Target, a plasmid stabilization system protein from Cytophagales: MNLIWEPDAKEDVRLIYAQLYDHSPALADDWSDELEKKVTTLLNFPEMGRLVPELQIRFIREVFVRRFRLVYQYQDNVVRVLAIRPMGRPLGKI

Starting antibody Fv, with heavy (HC) and light (LC) chains each numbered sequentially: VH: EVQLVESGGGLVQPGGSLRLSCAASGFTLKKYPMNWVRQAPGKGLEWVGQISKKIVMATTHYAESVKGRFTISRDDSKNSLYLQMNSLKTEDTAVYYCARLIRRAYSGKDYWGQGTTVTVSS VL: DIVMTQTPLSLSVTPGQPASISCKSSQSLLYDGRVNFLNWVLQKPGQSPQRLIYEASNRDSGVPDRFSGSGSGTDFTLKISRVEAEDVGVYYCMQLLSGFTFGQGTKLEIK

The predicted pose of the binder on its target:
Amino acid sequence: MNLIWEPDAKEDVRLIYAQLYDHSPALADDWSDELEKKVTTLLNFPEMGRLVPELQIRFIREVFVRRFRLVYQYQDNVVRVLAIRPMGRPLGKI
Amino acid sequence: EVQLVESGGGLVQPGGSLRLSCAASGFTLKKYPMNWVRQAPGKGLEWVGQISKKIVMATTHYAESVKGRFTISRDDSKNSLYLQMNSLKTEDTAVYYCARLIRRAYSGKDYWGQGTTVTVSS
Amino acid sequence: DIVMTQTPLSLSVTPGQPASISCKSSQSLLYDGRVNFLNWVLQKPGQSPQRLIYEASNRDSGVPDRFSGSGSGTDFTLKISRVEAEDVGVYYCMQLLSGFTFGQGTKLEIK
């Protein structure tokens, strides 16, 4: 099972962590720990995420890390993280 | 036994540079945020900065007194932490400690190194 | 930036007598209504710092029960019920909520 982080998804992690850190370093650390655990679980169970309701594309799923959506593609034994987006806002461009 | 061992301190002139190293043993560095803390002669402890765990990239945070001059990095494959200090000032004279400082105390213990001395003097 | 203010800055105590150190923060250290991100740290002469108290009131392992921490929000206290010769050193309060910050330190000496 291969994990690939798209460059935009890496930037999402950086920006979210920085934003959370400015609010509360403890919150940022909690979020980063949950992100790591969720990704580990995802690599063992790549179909655990629900299909993204805004998209009509098979193979694009999401899991949640606190109040954030982790949007990923699962195809051909590859988990590809596409984006991380806040809940309760439009998904935007993937 | 957990150990943190700093090295790379010495005498340097104002405006110079030094790179400090911290070798960790007895625990896996990559699982923890790591910190540098300094203590000027006869003075109290001053936090210098922190580097986060590397999930996809590590992020760094610095005290205002060192922003733009100091850079923290980590090499998790060598279980090592670094502090690059540029544009040094006499005010940077201190013992520099490498520290694992745990925010959620149930996650583990704090550990401090023995310190390495940096002297910035003409 | 969270400013930590310790009082007193120096304390001279007869062995067997109590000691009390106050620490005030410029902002509340209470996170999520549950946890105060305030530690007490001791630096004995010639040694590296060591954690004594975490989350305002919990003793670290191996710390004698004569040490106790209390307080919440912005006001915190470290008490030593009976000071012993081995307790000499500089005591720091430390906030861990936002960009770790230390108080000025309180030097404890034996009278």

All complexes described here are computed models, and the binding outcomes are predictions drawn from them, not measurements.

## Candidate 1: LC 37

Leucine in place of LC Phe37 is computed to be favorable and becomes the baseline. The phenylalanine ring rests on target Ala26, which leucine only grazes, while HC Ile55 gains contact with target Glu36. A smaller side chain here may let the antibody settle better against the target.

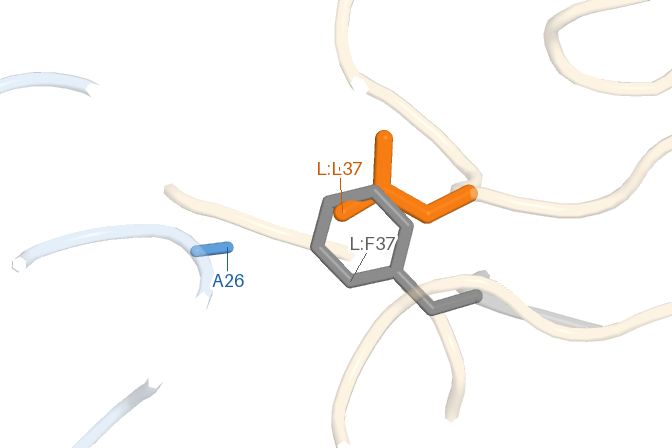
Leucine (orange) in place of LC Phe37 (gray), with target Ala26 (blue). Only one of the repeated predictions is pictured each time, with dashes for its possible hydrogen bonds; the text follows the consensus of the predictions, so the two can differ.

## Candidate 2: LC 99

Asparagine in place of LC Gly99 gives a large predicted gain and is carried forward. Glycine has no steady partner, whereas asparagine lies against target Tyr21 and hydrogen bonds to it. A backbone hydrogen bond also forms between LC Leu97 and target Ala26, suggesting that CDR-L3 is now anchored at two more points.

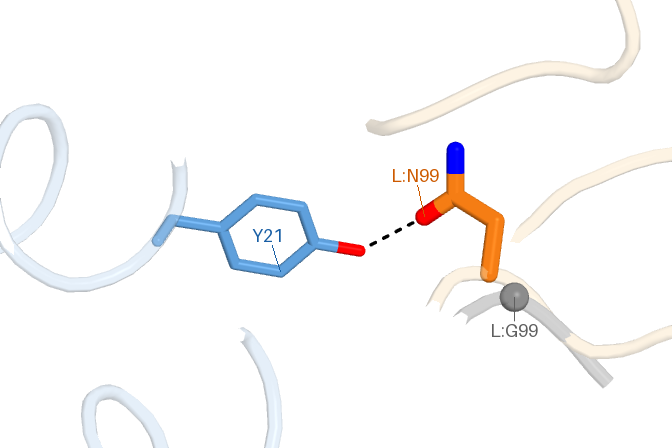
Asparagine in place of LC Gly99, with target Tyr21.

## Candidate 3: HC 58

Serine in place of HC Ala58 scores level with the baseline and is not kept. Neither side chain engages the target from this CDR-H2 position. Nearby, HC Lys53 gains packing against target Asp33 and HC Ile55 leaves target Ser32, with no evident net effect.

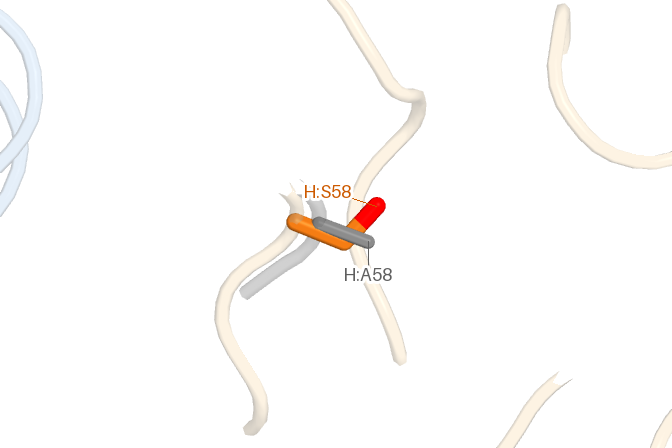
Serine in place of HC Ala58, with no target residue near enough to show.

## Candidate 4: HC 104 and LC 31

Tyrosine in place of HC Arg104, with phenylalanine in place of LC Tyr31, scores far below the baseline. Target Asp30 loses both its salt bridge to the arginine and its hydrogen bond to LC Tyr31. Phenylalanine preserves the ring contacts, and the new tyrosine meets target Ala26, Asp29 and Asp30, hydrogen bonding to the backbone of the first. These contacts probably cannot make up for depriving a carboxylate of two polar partners.

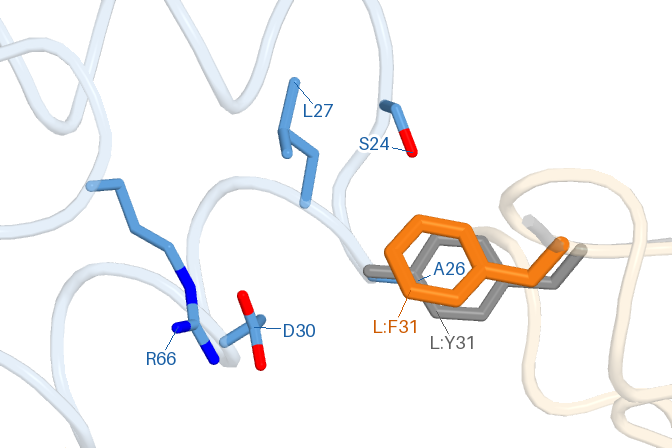
Phenylalanine in place of LC Tyr31, with target Ala26, Leu27 and Asp30 among its neighbors.

## Candidate 5: LC 98

Asparagine in place of LC Ser98 is computed to be unfavorable. Both residues sit against target Pro25 from CDR-L3, so the contacts do not explain the difference. Serine stays.

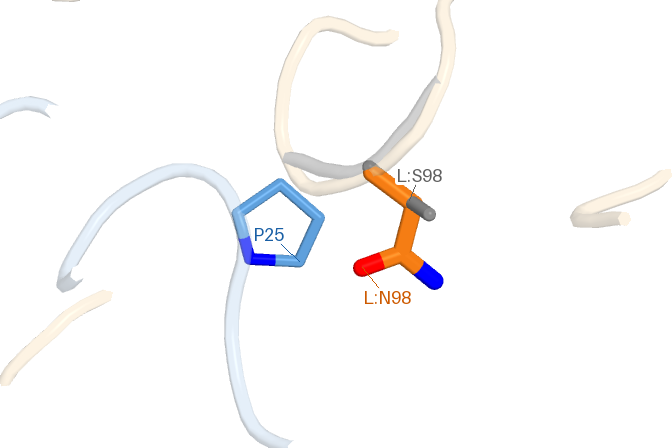
Asparagine in place of LC Ser98, with target Pro25.

## Candidate 6: HC 56 and 59

Lysine in place of HC Val56 and isoleucine in place of HC Thr59 together bring a large predicted loss. Lysine keeps valine's contacts with target Trp5 and Lys10 but loses Val13, and isoleucine reaches target Arg14 as well as Tyr17. HC Ile55 shifts from target Glu36 to Val13, and HC Ser107 gains a hydrogen bond to target Asp33. A positive charge beside target Lys10 may be costly, but neither mutation is tested alone.

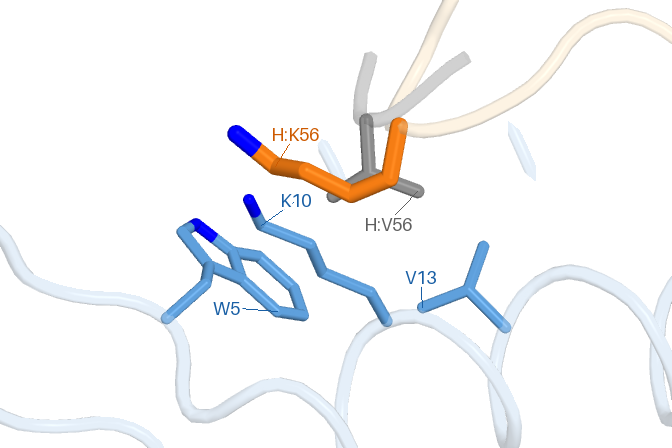
Lysine in place of HC Val56, with target Trp5, Lys10 and Val13.

## Candidate 7: LC 99

With leucine in place of LC Asn99, the design scores below the baseline. Leucine still touches target Tyr21, but its hydrocarbon side chain cannot supply the amide's hydrogen bond, which likely accounts for the loss.

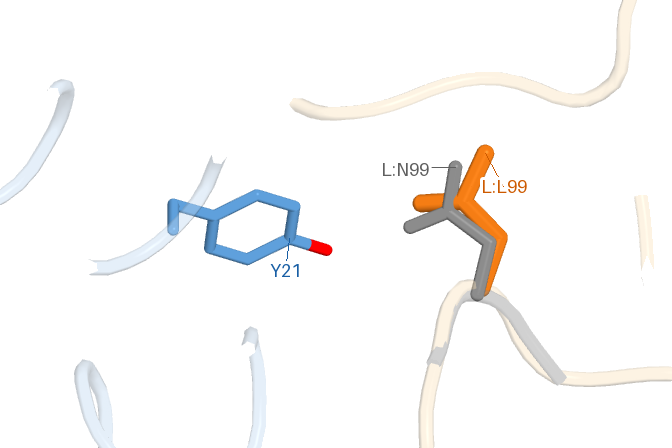
Leucine in place of LC Asn99, with target Tyr21.

## Candidate 8: LC 99

Phenylalanine in place of LC Asn99 is computed to be strongly unfavorable. Contact with target Tyr21 persists without the hydrogen bond, and the backbone bond between LC Leu97 and target Ala26 disappears too. The bulky ring may push the loop out of position.

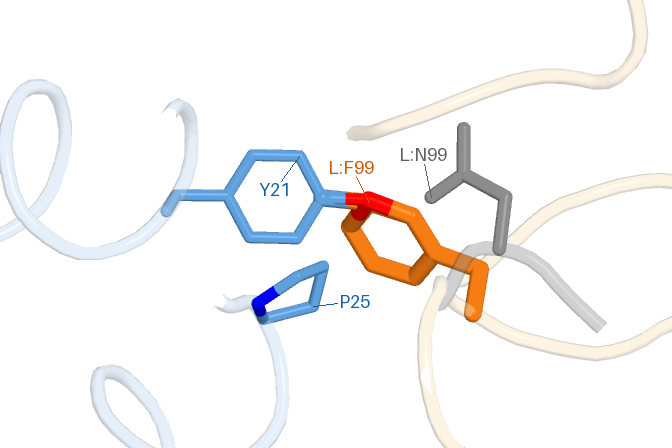
Phenylalanine in place of LC Asn99, with target Tyr21 and Pro25.

## Candidate 9: LC 99

Proline in place of LC Asn99 yields a predicted loss. Like leucine, it rests on target Tyr21 without a hydrogen bond and leaves the LC Leu97 backbone bond intact. Keeping that backbone bond may be why both cost less than phenylalanine.

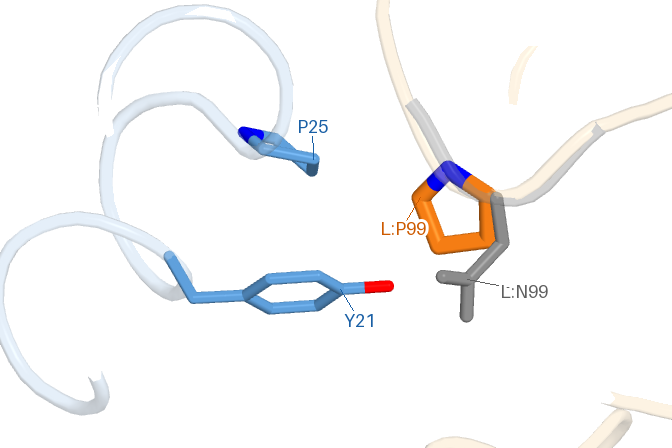
Proline in place of LC Asn99, with target Tyr21 and Pro25.

## Candidate 10: HC 105 and 109

Serine in place of HC Ala105, with glutamate in place of HC Lys109, leaves the prediction essentially unchanged, and neither is adopted. These CDR-H3 positions have no lasting target contact before or after, which may be why even a charge reversal is tolerated.

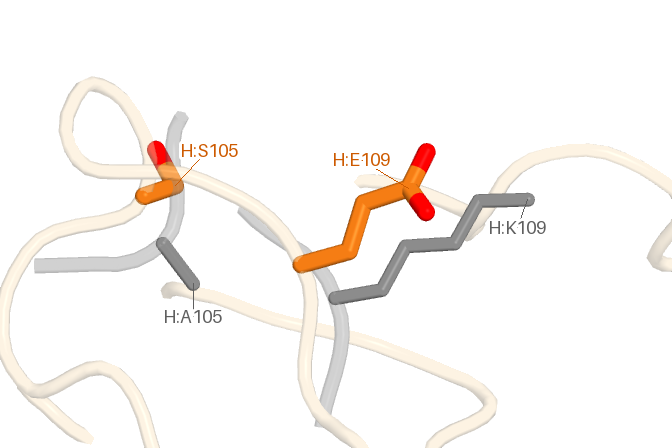
Serine in place of HC Ala105 and glutamate in place of HC Lys109, with no target residue near enough to show.

## Candidate 11: HC 57 and LC 99

Combining leucine in place of HC Met57 with glycine in place of LC Asn99 produces a large predicted loss. Leucine lies against target Arg14 as methionine does. Glycine gives up target Tyr21, and LC Leu97 loses its backbone bond to target Ala26. Because this undoes candidate 2, glycine is the likelier cause, although the leucine's share is uncertain.

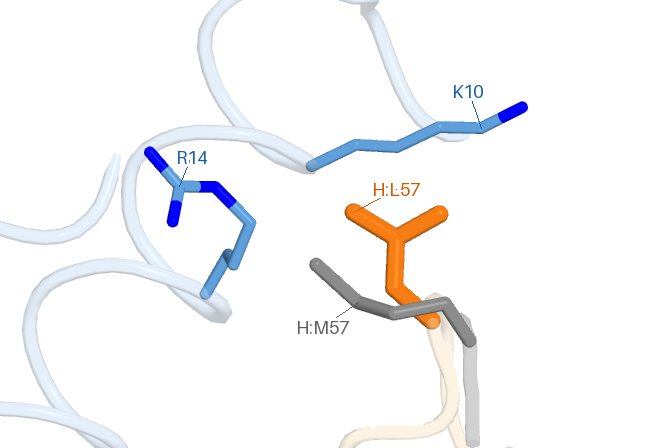
Leucine in place of HC Met57, with target Lys10 and Arg14.

## Candidate 12: HC 103

Lysine in place of HC Arg103 scores far below the baseline. The salt bridge to target Asp29 survives, but contacts with target Pro25 and Ala26 vanish, as does the LC Leu97 backbone bond. Charge alone thus seems insufficient: arginine's longer reach and flat guanidinium group may support the region where CDR-H3 and CDR-L3 meet the target helix.

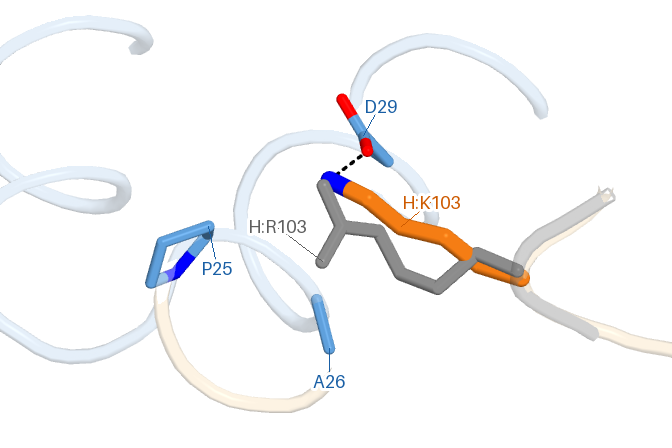
Lysine in place of HC Arg103, with target Pro25, Ala26 and Asp29.

## Candidate 13: HC 104

On its own, tyrosine in place of HC Arg104 is computed to be unfavorable. Packing and a hydrogen bond replace the salt bridge to target Asp30, which appears to prefer a charged partner here. The loss is milder than in candidate 4, implying that removing the LC Tyr31 hydroxyl adds to the cost in that pair.

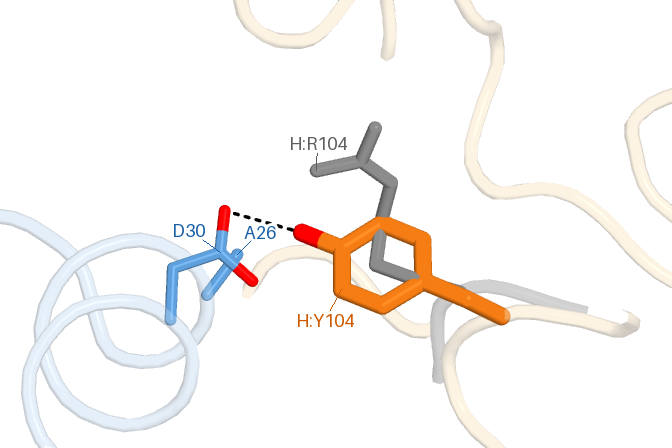
Tyrosine in place of HC Arg104, with target Ala26 and Asp30.

## Candidate 14: HC 57 and LC 99

Glycine in place of HC Met57, with leucine in place of LC Asn99, scores above the baseline, and both are carried forward. Glycine loses methionine's contact with target Arg14, and leucine touches target Tyr21 without a hydrogen bond. CDR-H2 rearranges its contacts: HC Ser52 and Val56 reach target Tyr17, HC Val56 leaves target Trp5 and Lys10, and HC Ile55 trades target Ser32 for Trp5.

Since the leucine alone is unfavorable in candidate 7, the gain points to the glycine. Its small size and backbone freedom may let the loop fit the helical surface more closely.

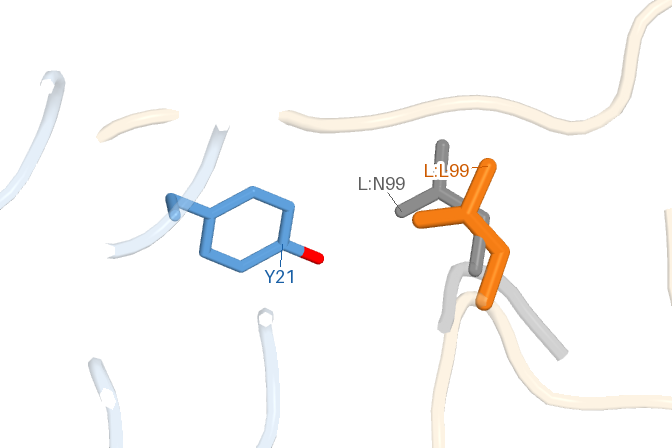
Leucine in place of LC Asn99, with target Tyr21.

## Candidate 15: HC 56

Leucine in place of HC Val56 gives a predicted loss against the new baseline. It retains target Tyr17 and Ser32 but loses Val13. Its neighbors suffer too: HC Ser52 leaves target Tyr17, HC Ile55 leaves target Leu35, and HC Lys53 loses its salt bridge to target Asp33. The longer side chain seems to disturb the fit of the whole loop.

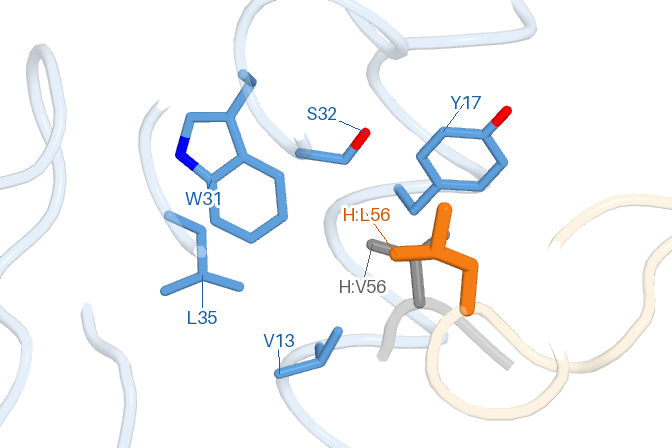
Leucine in place of HC Val56, with target Val13, Tyr17, Trp31, Ser32 and Leu35.

## Candidate 16: HC 55 and LC 31

Valine in place of HC Ile55 and asparagine in place of LC Tyr31 are computed to be unfavorable as a pair. Valine keeps target Glu36 but loses Trp5 and Leu35. Asparagine still hydrogen bonds to target Asp30 but lacks the ring's packing on target Ala26, Leu27 and Asp30. A salt bridge forms between LC Asp32 and target Arg66, while that between HC Arg104 and target Asp30 breaks. Reduced nonpolar contact is a plausible cause, though it cannot be assigned to either mutation.

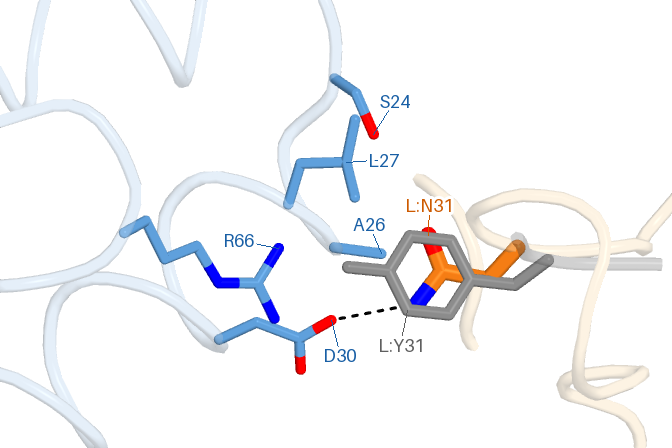
Asparagine in place of LC Tyr31, with target Ser24, Ala26, Leu27, Asp30 and Arg66.

## Candidate 17: HC 55

Leucine in place of HC Ile55 is predicted to be neutral, so isoleucine stays. Both isomers cover target Trp5, Leu35 and Glu36, suggesting that the exact branching matters little at this size. New hydrogen bonds from HC Lys53 to target Ser32 bring no evident benefit.

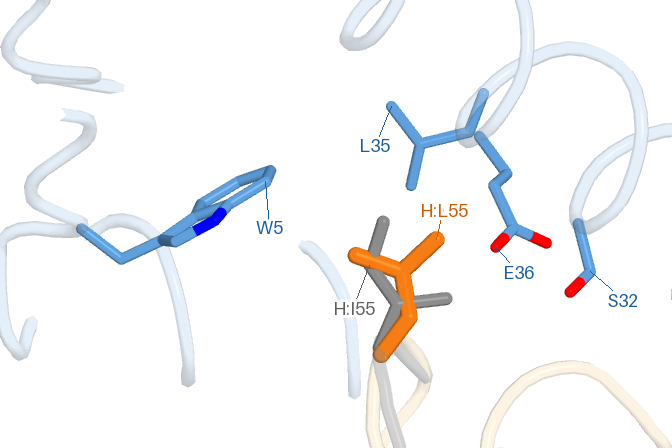
Leucine in place of HC Ile55, with target Trp5, Ser32, Leu35 and Glu36.

## Candidate 18: HC 52 and 107

With methionine in place of HC Ser52 and lysine in place of HC Ser107, the design scores below the baseline. Methionine reaches target Tyr21 as well as Tyr17, and lysine replaces a hydrogen bond to target Asp33 with salt bridges to both Asp30 and Asp33. However, HC Arg104 loses its salt bridge to target Asp30, and HC Tyr106 its hydrogen bond to the same residue. The lysine may simply displace existing partners, although the two mutations are not separated.

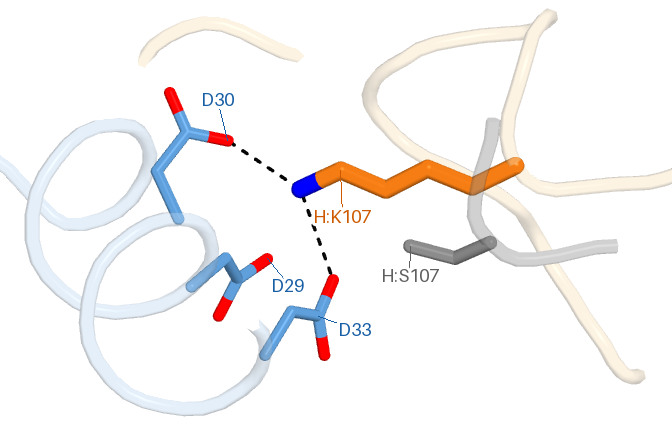
Lysine in place of HC Ser107, with target Asp29, Asp30 and Asp33.

## Final design and target preferences

Candidate 14 is the best design overall and scores far above the start, with a confidently modeled interface. It carries glycine in place of HC Met57, leucine in place of LC Phe37 and leucine in place of LC Gly99.

Final sequence: VH: EVQLVESGGGLVQPGGSLRLSCAASGFTLKKYPMNWVRQAPGKGLEWVGQISKKIVGATTHYAESVKGRFTISRDDSKNSLYLQMNSLKTEDTAVYYCARLIRRAYSGKDYWGQGTTVTVSS VL: DIVMTQTPLSLSVTPGQPASISCKSSQSLLYDGRVNLLNWVLQKPGQSPQRLIYEASNRDSGVPDRFSGSGSGTDFTLKISRVEAEDVGVYYCMQLLSLFTFGQGTKLEIK

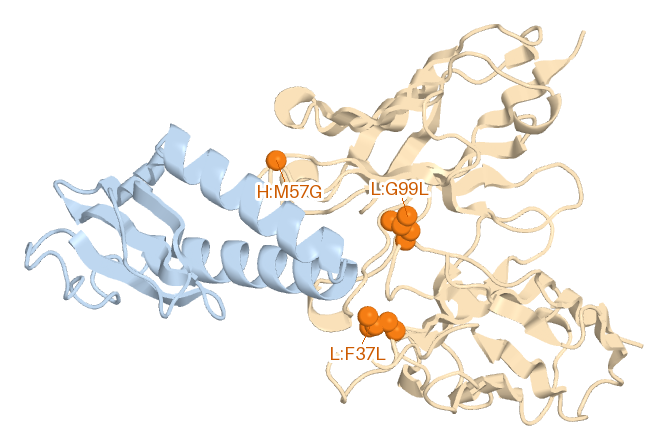
The final complex, with the target pale blue, the binder pale orange and the side chains that differ from the start as orange spheres.

The predictions favor a binder that meets the target's acidic helix with well-placed positive charges: HC Arg103 at target Asp29, HC Arg104 at target Asp30, and HC Lys53 at target Asp33 and Glu36. Hydroxyl groups complete this network, with LC Tyr31 and HC Tyr106 bonding to target Asp30 and HC Ser107 to target Asp33. Around target Ala26, the models favor arginine's packing at HC 103, leucine over phenylalanine at LC 37, and an intact backbone hydrogen bond from LC Leu97.

On the more hydrophobic surface of target Trp5, Val13, Tyr17 and Leu35, they favor isoleucine or leucine at HC 55, compact valine at HC 56 and glycine at HC 57. Target Tyr21, which also contacts HC His61, is best served by a small hydrogen-bonding side chain at LC 99. Asparagine scores above the final design's leucine when compared directly, but it is untested alongside HC Gly57.

The predictions argue against lysine at HC 103, tyrosine at HC 104, longer side chains at HC 56, asparagine at LC 98, and glycine or phenylalanine at LC 99. They also give no support to adding contacts at the expense of the existing polar partners of target Asp30.